A minibinder for a nuclear transport factor 2 family protein

The target was a nuclear transport factor 2 family protein from Erythrobacteraceae.

Target sequence: MFSWLTKSRLQTARAFVEAMNGRDFAQIKNYLADDVRFIDSSGRELQSADKCLELFHRLLATAPDLQIEIGAIAERGNDILISGRSKTSTAELRGASQWRAKVEGGKIIEWQMYSNRLTPSLILLLMKDES

Starting minibinder: MKPTVKELIEQGFSPVEIIKELQKEDPDFKIEVDPEAVEDEDFNTSLKDFFRMVLDFLAGDEDVNFDDLTEEDFEEFKEFLKEIAEEQ

Backbone model:
Amino acid sequence: MFSWLTKSRLQTARAFVEAMNGRDFAQIKNYLADDVRFIDSSGRELQSADKCLELFHRLLATAPDLQIEIGAIAERGNDILISGRSKTSTAELRGASQWRAKVEGGKIIEWQMYSNRLTPSLILLLMKDES
Amino acid sequence: MKPTVKELIEQGFSPVEIIKELQKEDPDFKIEVDPEAVEDEDFNTSLKDFFRMVLDFLAGDEDVNFDDLTEEDFEEFKEFLKEIAEEQ
């Protein structure tokens, strides 16, 4: 069966979440477009795969037990909506979450995070000392 | 010719009926669901937000909003998600 060799846009977004959960940074990088745009729950943005990878390294170091559970996922064209929750002992990062991905050419070109009202800006939390 | 979300509202379709109708007409629109999440009350907050986001997603540039979704609308949405889970 060759269906596992080709990924829909929905399955690309799912595989990215699975790579995050597995701490597989080679696969995380593989699913990110070079010019990917990350938008956190506050509307702050990072651009480029290198900056996003730096953010994700810091996130997973800060919350090493973080796991993202997907409850439902919708695809329409290039856009993916994800309903889920973040499980972690790090209280600031815990809770119900939603994401929107834009996927082109098997790569995530945009990743937007929406959080419940308790989650702070990840960019401020993790990247503030880089300026 | 696909109906707009606004046209379906004007015809008296519920929010879930709008989703179902547009799903029939749009081969590019797909939903996947973890059946355990639909039964887990810990996902309800995320699923309520997802419900609104899916409706906004389908409405696109149309001048409509879904700020007034009810608990009855949400219970209908969960039944719809259960139907999807059974068909996967």

Every structure and outcome here was computed rather than measured, with effects on binding inferred from models of the complex.

Step 1. We begin with Lys2Phe + Phe50Arg, which left the binder less likely to bind, by the model, and was dropped. Phe50, in the binder's fourth helix, had rested against the target's strands at Ala72, Ile73, Ala74, Leu81 and Ser83. Arginine gave up that packing for hydrogen bonds to the target's Ser83 and Gly84 backbone. Phe2, in a loop, only grazed the target's Arg76. Putting a charge on a largely nonpolar patch was the likelier cost, though the changes came together.

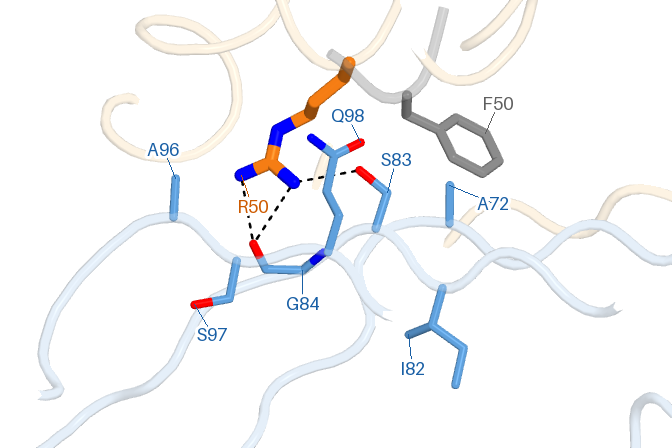
Phe50Arg near the target's Ala72, Ser83 and Gly84, with the old side chain gray, the new one orange and target residues blue. In every panel, a dashed line is a polar contact in that particular model; a bond that most other predictions lack is treated as absent in the text.

Step 2. With Ser46Asp + Phe50Gln, the model found binding far less likely, so the starting design stayed. Ser46, a turn before Phe50, had hydrogen-bonded to the target's Ser83 and Gln98 and the backbone of Gly84 and Ser97. The pose shifted, and Asp46 paired with the target's Arg85, while the binder's Asp40 and Asp42 lost their salt bridges to it. Gln50 packed only against the target's Gln98. Either change could have done the damage.

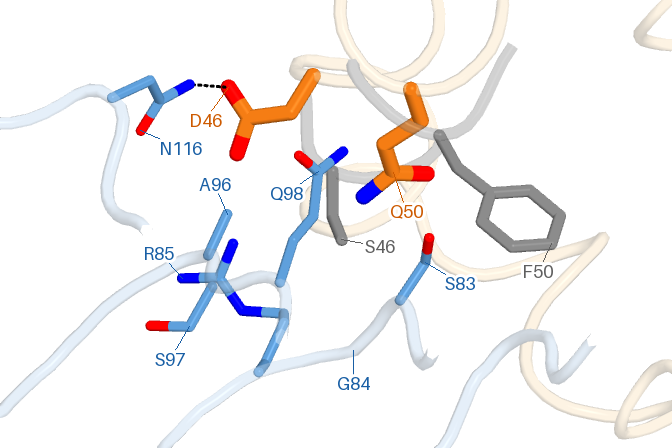
Ser46Asp + Phe50Gln with the target's Ser83, Arg85, Ala96 and Gln98.

Step 3. Glu25Thr made no real difference to the predicted likelihood of binding and was not kept. Neither side chain at this position in the binder's second helix held a lasting contact with the target.

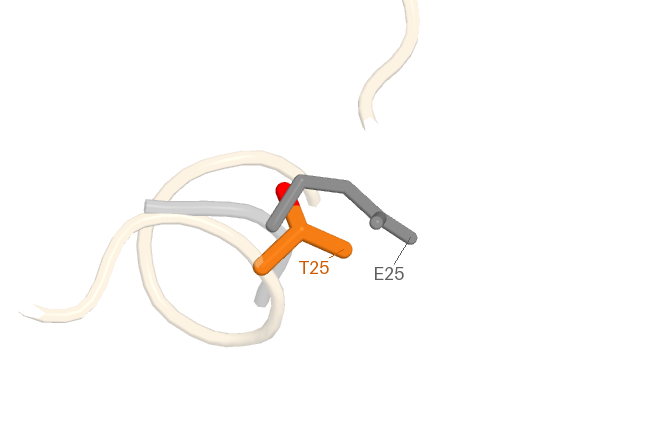
Glu25Thr, with no target residue near enough to be drawn.

Step 4. Ser46Trp, on its own, made binding less likely in the model and was discarded. Tryptophan still lay against the target's Ala96 but made none of serine's hydrogen bonds, and the binder's nearby Phe43, Asp49 and Phe50 each lost some packing. This spot seemed to suit a small polar side chain better than a bulky ring.

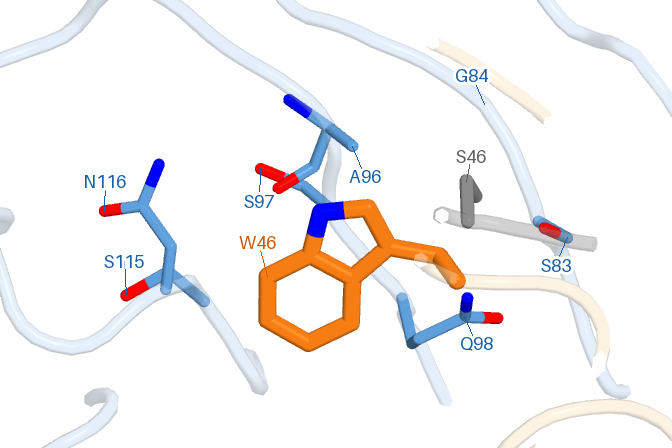
Ser46Trp beside the target's Ser83, Gly84, Ala96 and Gln98.

Step 5. After Lys2Arg, the binder was about as likely to bind as before, by the model, and lysine stayed. Both residues put a positive charge near the target's Arg76, so any repulsion presumably remained.

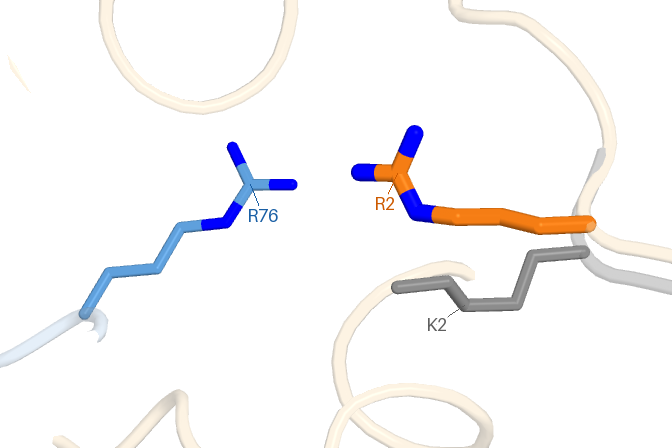
Lys2Arg near the target's Arg76.

Step 6. Next came Glu32Val + Phe50Arg, predicted to be far less likely to bind and set aside. Glu32, on the binder's strand, had formed a salt bridge with the target's helical Arg14 and a hydrogen bond to Gln11. Valine lost both, while keeping the packing on the target's Leu10 and the backbone pairing with Ile73. Arg50 again forfeited the ring's contacts. The fall exceeded that in step 1, which also carried Arg50, suggesting that the glutamate's polar contacts mattered too.

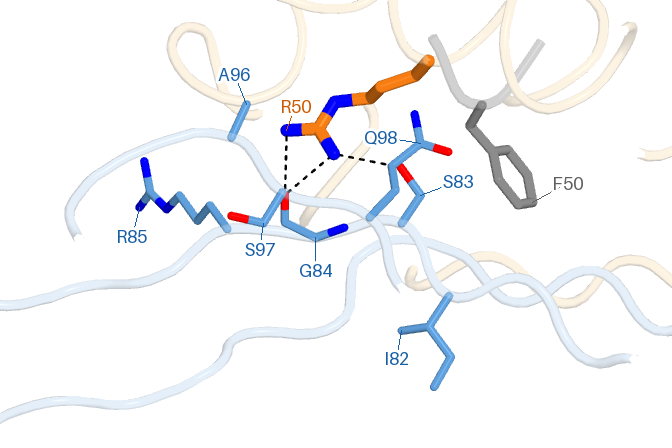
Phe50Arg among the target's Ser83, Gly84, Arg85 and Gln98.

Step 7. Asp49Thr left the modelled chance of binding essentially level and was not adopted. From the binder's fourth helix, threonine leaned on the target's Gln98 just as aspartate had, so that contact apparently needed no charge.

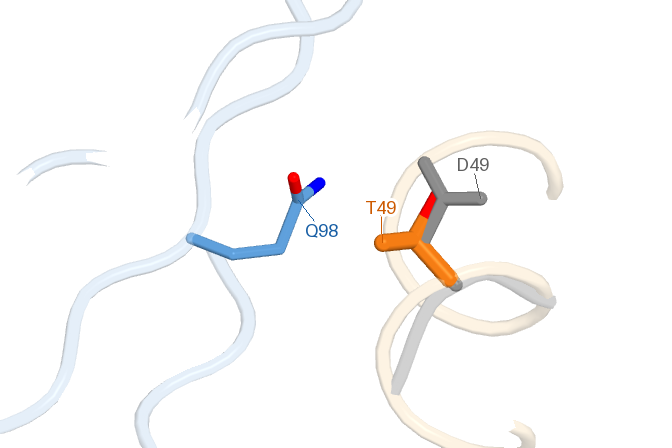
Asp49Thr against the target's Gln98.

Step 8. The model rated Phe29Lys + Ile31Asp far less likely to bind, and the pair was dropped. On the binder's strand, Phe29 had brushed the target's Ala74, Glu75 and Arg76, and Ile31 had packed against Ala74. The variant could not be placed reliably on the target, so its contacts could not be read. Two charges in place of hydrophobic residues may have unsettled the strand or its pairing with the target.

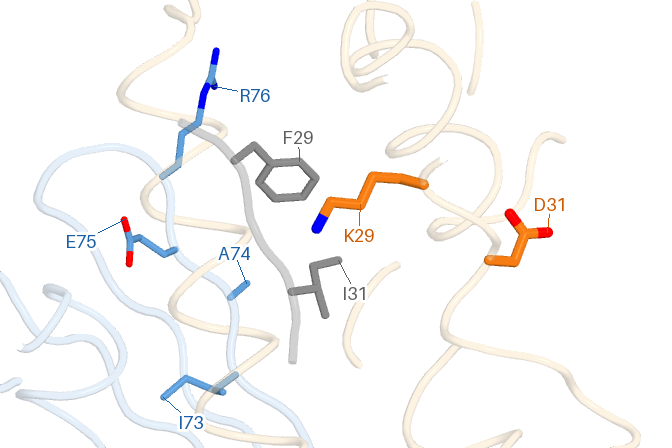
Phe29Lys + Ile31Asp, overlaid on the earlier design's pose, by the target's Ile73, Ala74, Glu75 and Arg76.

Step 9. Leu47Tyr + Phe50Val also came out far less likely to bind, by the model, leaving the starting design in place. In the fourth helix, Leu47 had lightly touched the target's Ala72 and Ser83, whereas tyrosine found no stable partner. Val50 reached only the target's Ala72, and the binder's Ser46 lost most of its hydrogen bonds. Hydrophobicity without size may have been insufficient at position 50, although tyrosine could have shared the blame.

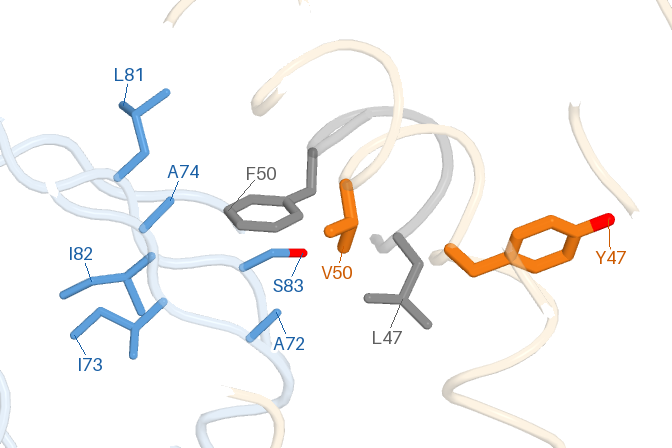
Leu47Tyr + Phe50Val facing the target's Ala72, Ala74, Leu81 and Ser83.

Step 10. For Phe29Leu, binding was predicted to be neither more nor less likely, and phenylalanine stayed. Leucine still skimmed the target's Glu75 and Arg76. The binder's Lys30 gained a salt bridge to that glutamate, while a few contacts elsewhere lapsed. Position 29 apparently did not need an aromatic ring.

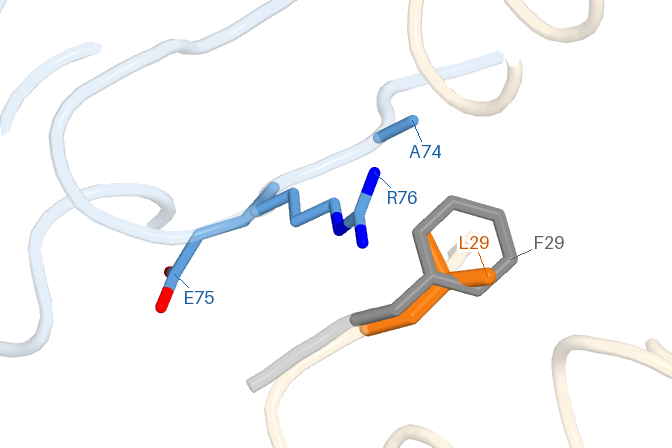
Phe29Leu near the target's Ala74, Glu75 and Arg76.

Step 11. Asp42Glu + Leu47Gln was more likely to bind, by the model, and became the best design so far, with both changes carried forward. In the fourth helix, the longer Glu42 preserved the salt bridge to the target's Arg85. Gln47 turned leucine's faint touch on the target's Ser83 into a hydrogen bond, a natural match for a hydroxyl. Nearby packing rearranged: the binder's Phe43 moved from Gly84 and Arg85 to Ser83, while its Phe50 gained Ile82 and its Phe57 gained Ala74. The binder's Glu32 lost its hydrogen bond to the target's Gln11. Neither change was tested alone, so the credit belonged to the pair.

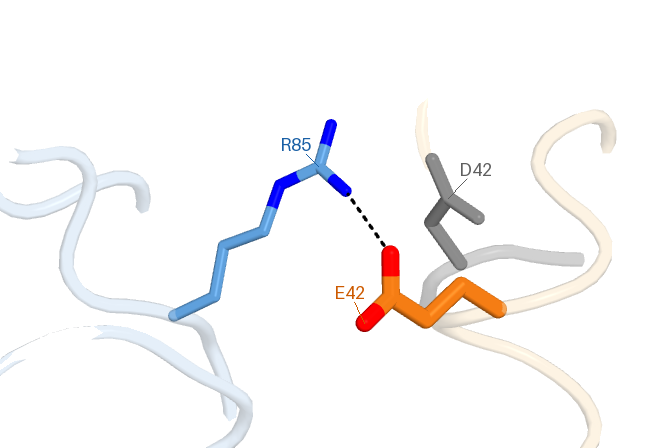
Asp42Glu with the target's Arg85.

Step 12. Ile31Leu was about as likely to bind as the best design so far, according to the model, and was not taken up. Leucine packed on the target's Ala74 as isoleucine had, suggesting that either aliphatic shape served this strand position.

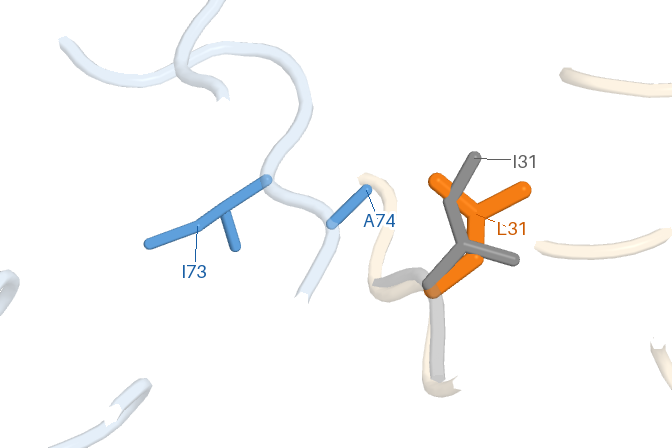
Ile31Leu beside the target's Ile73 and Ala74.

Step 13. With Ile31Asp + Phe43Trp, predicted binding became far less likely, and both changes were discarded. Ile31 had covered the target's Ala74, and Phe43, early in the fourth helix, had lain against its Gly71 and Ser83. No trustworthy pose emerged. Asp31 was common to this step and step 8, which made a charge there the main suspect, but the larger ring at 43 could not be cleared.

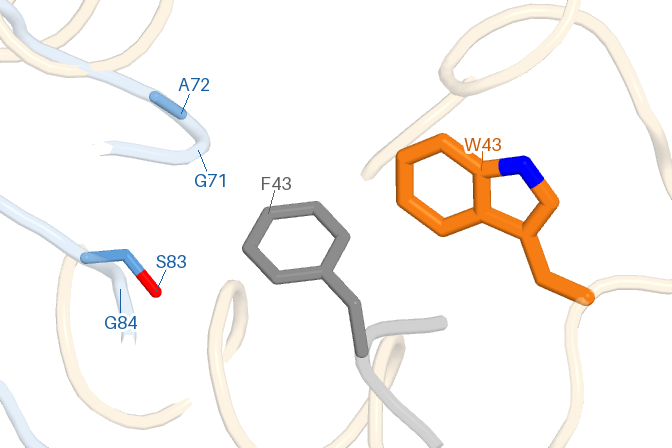
Phe43Trp, overlaid on the earlier design's pose, near the target's Gly71, Ala72, Ser83 and Gly84.

Step 14. Lys2Ser barely moved the modelled likelihood of binding and was not retained. Serine removed the positive charge near the target's Arg76 and made no regular contact. Together with step 5, this suggested that the like charges had cost little.

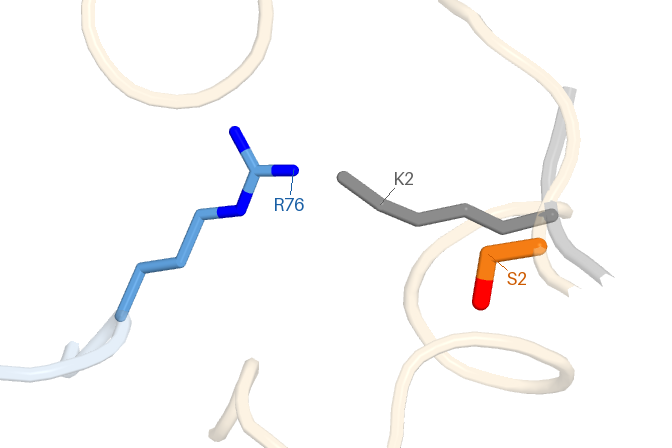
Lys2Ser near the target's Arg76.

Step 15. The model saw binding as about equally likely with Asp28Glu, so aspartate remained. This binder loop residue kept its backbone hydrogen bond with the target's Gly77, a bond that does not involve the side chain. Glutamate added some packing on the same glycine, to no evident benefit.

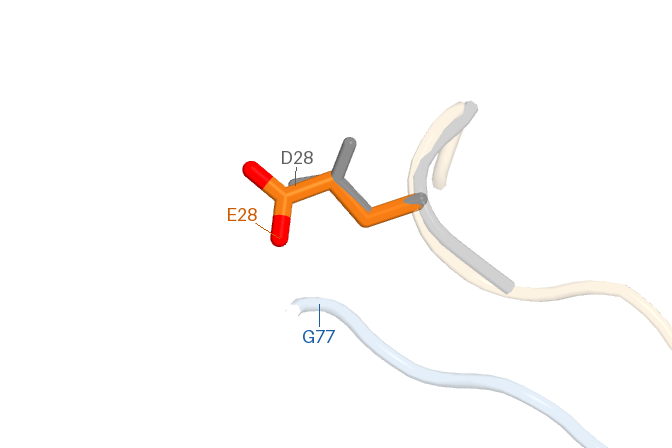
Asp28Glu next to the target's Gly77.

Step 16. Pro27Glu + Met53Phe was far less likely to bind, by the model, and was dropped. Loop position 27 had no consistent target contact either way. Met53, in the fourth helix, had fitted against the target's Leu81, Gln98 and Tyr114, and phenylalanine lost Gln98. The packing that the binder's Phe43, Phe50 and Phe57 had gained in step 11 also vanished. A rigid ring may have disturbed the seating of the helix, though losing proline could have altered the loop.

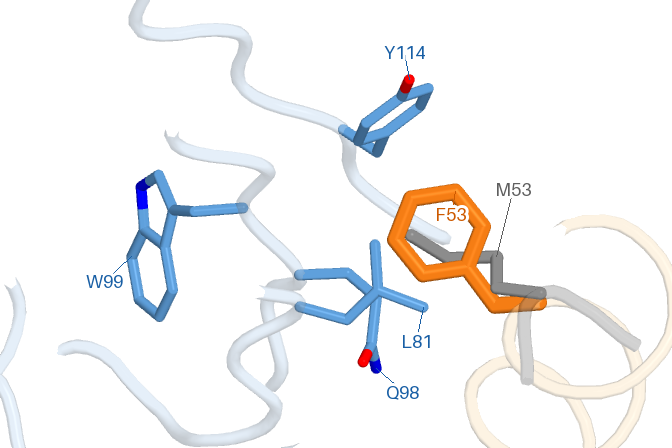
Met53Phe among the target's Leu81, Gln98, Trp99 and Tyr114.

Step 17. Phe57Met made binding more likely in the model and was kept in the new best design so far. Near the end of the fourth helix, methionine retained the packing on the target's Glu75, Arg76, Asp79 and Leu81 and the backbone hydrogen bond to Arg76, while losing Ala74. The contacts alone did not explain the gain. A flexible chain may simply have fitted this partly charged surface better than a ring.

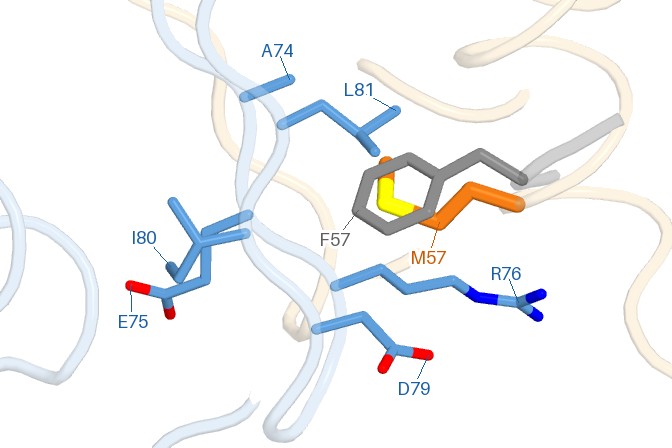
Phe57Met with the target's Ala74, Glu75, Arg76, Asp79 and Leu81.

The best design overall carried Asp42Glu + Leu47Gln + Phe57Met. By the model, it was far more likely to bind than the starting design, and its interface was predicted with confidence.

Final minibinder: MKPTVKELIEQGFSPVEIIKELQKEDPDFKIEVDPEAVEDEEFNTSQKDFFRMVLDMLAGDEDVNFDDLTEEDFEEFKEFLKEIAEEQ

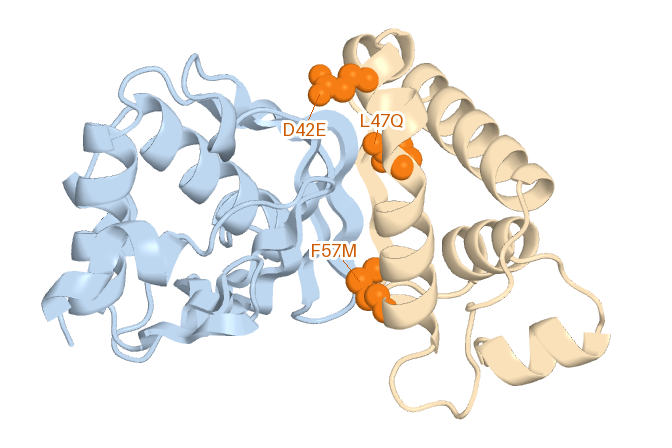
The final complex, with the target pale blue, the binder pale orange and the side chains that differ from the start as orange spheres.

So what did this target want? The predictions favored a binder strand paired with the target's strand, backbone to backbone, through binder residues 30 and 32 and the adjoining 34. They favored isoleucine or leucine at binder position 31, over the target's Ala74, and glutamate at 32, facing its Arg14.

They also favored a helix laid across the target's strands. Its nonpolar contacts came from the binder's Phe43, Phe50, Met53 and Met57, the last three converging on the target's Leu81. Its polar side had a small serine at 46, with Glu42 and Gln47, favored as a pair, meeting the target's Arg85 and Ser83. Binder positions 2, 25, 28, 29 and 49 tolerated the single changes tried, without predicted gain.

The clearest thing to avoid was tryptophan at binder position 46. On the weaker evidence of paired changes, the predictions also argued against aspartate at 31 or 46, valine at 32, a larger ring at 43, tyrosine at 47, phenylalanine at 53, and any charged, polar or small substitute for Phe50.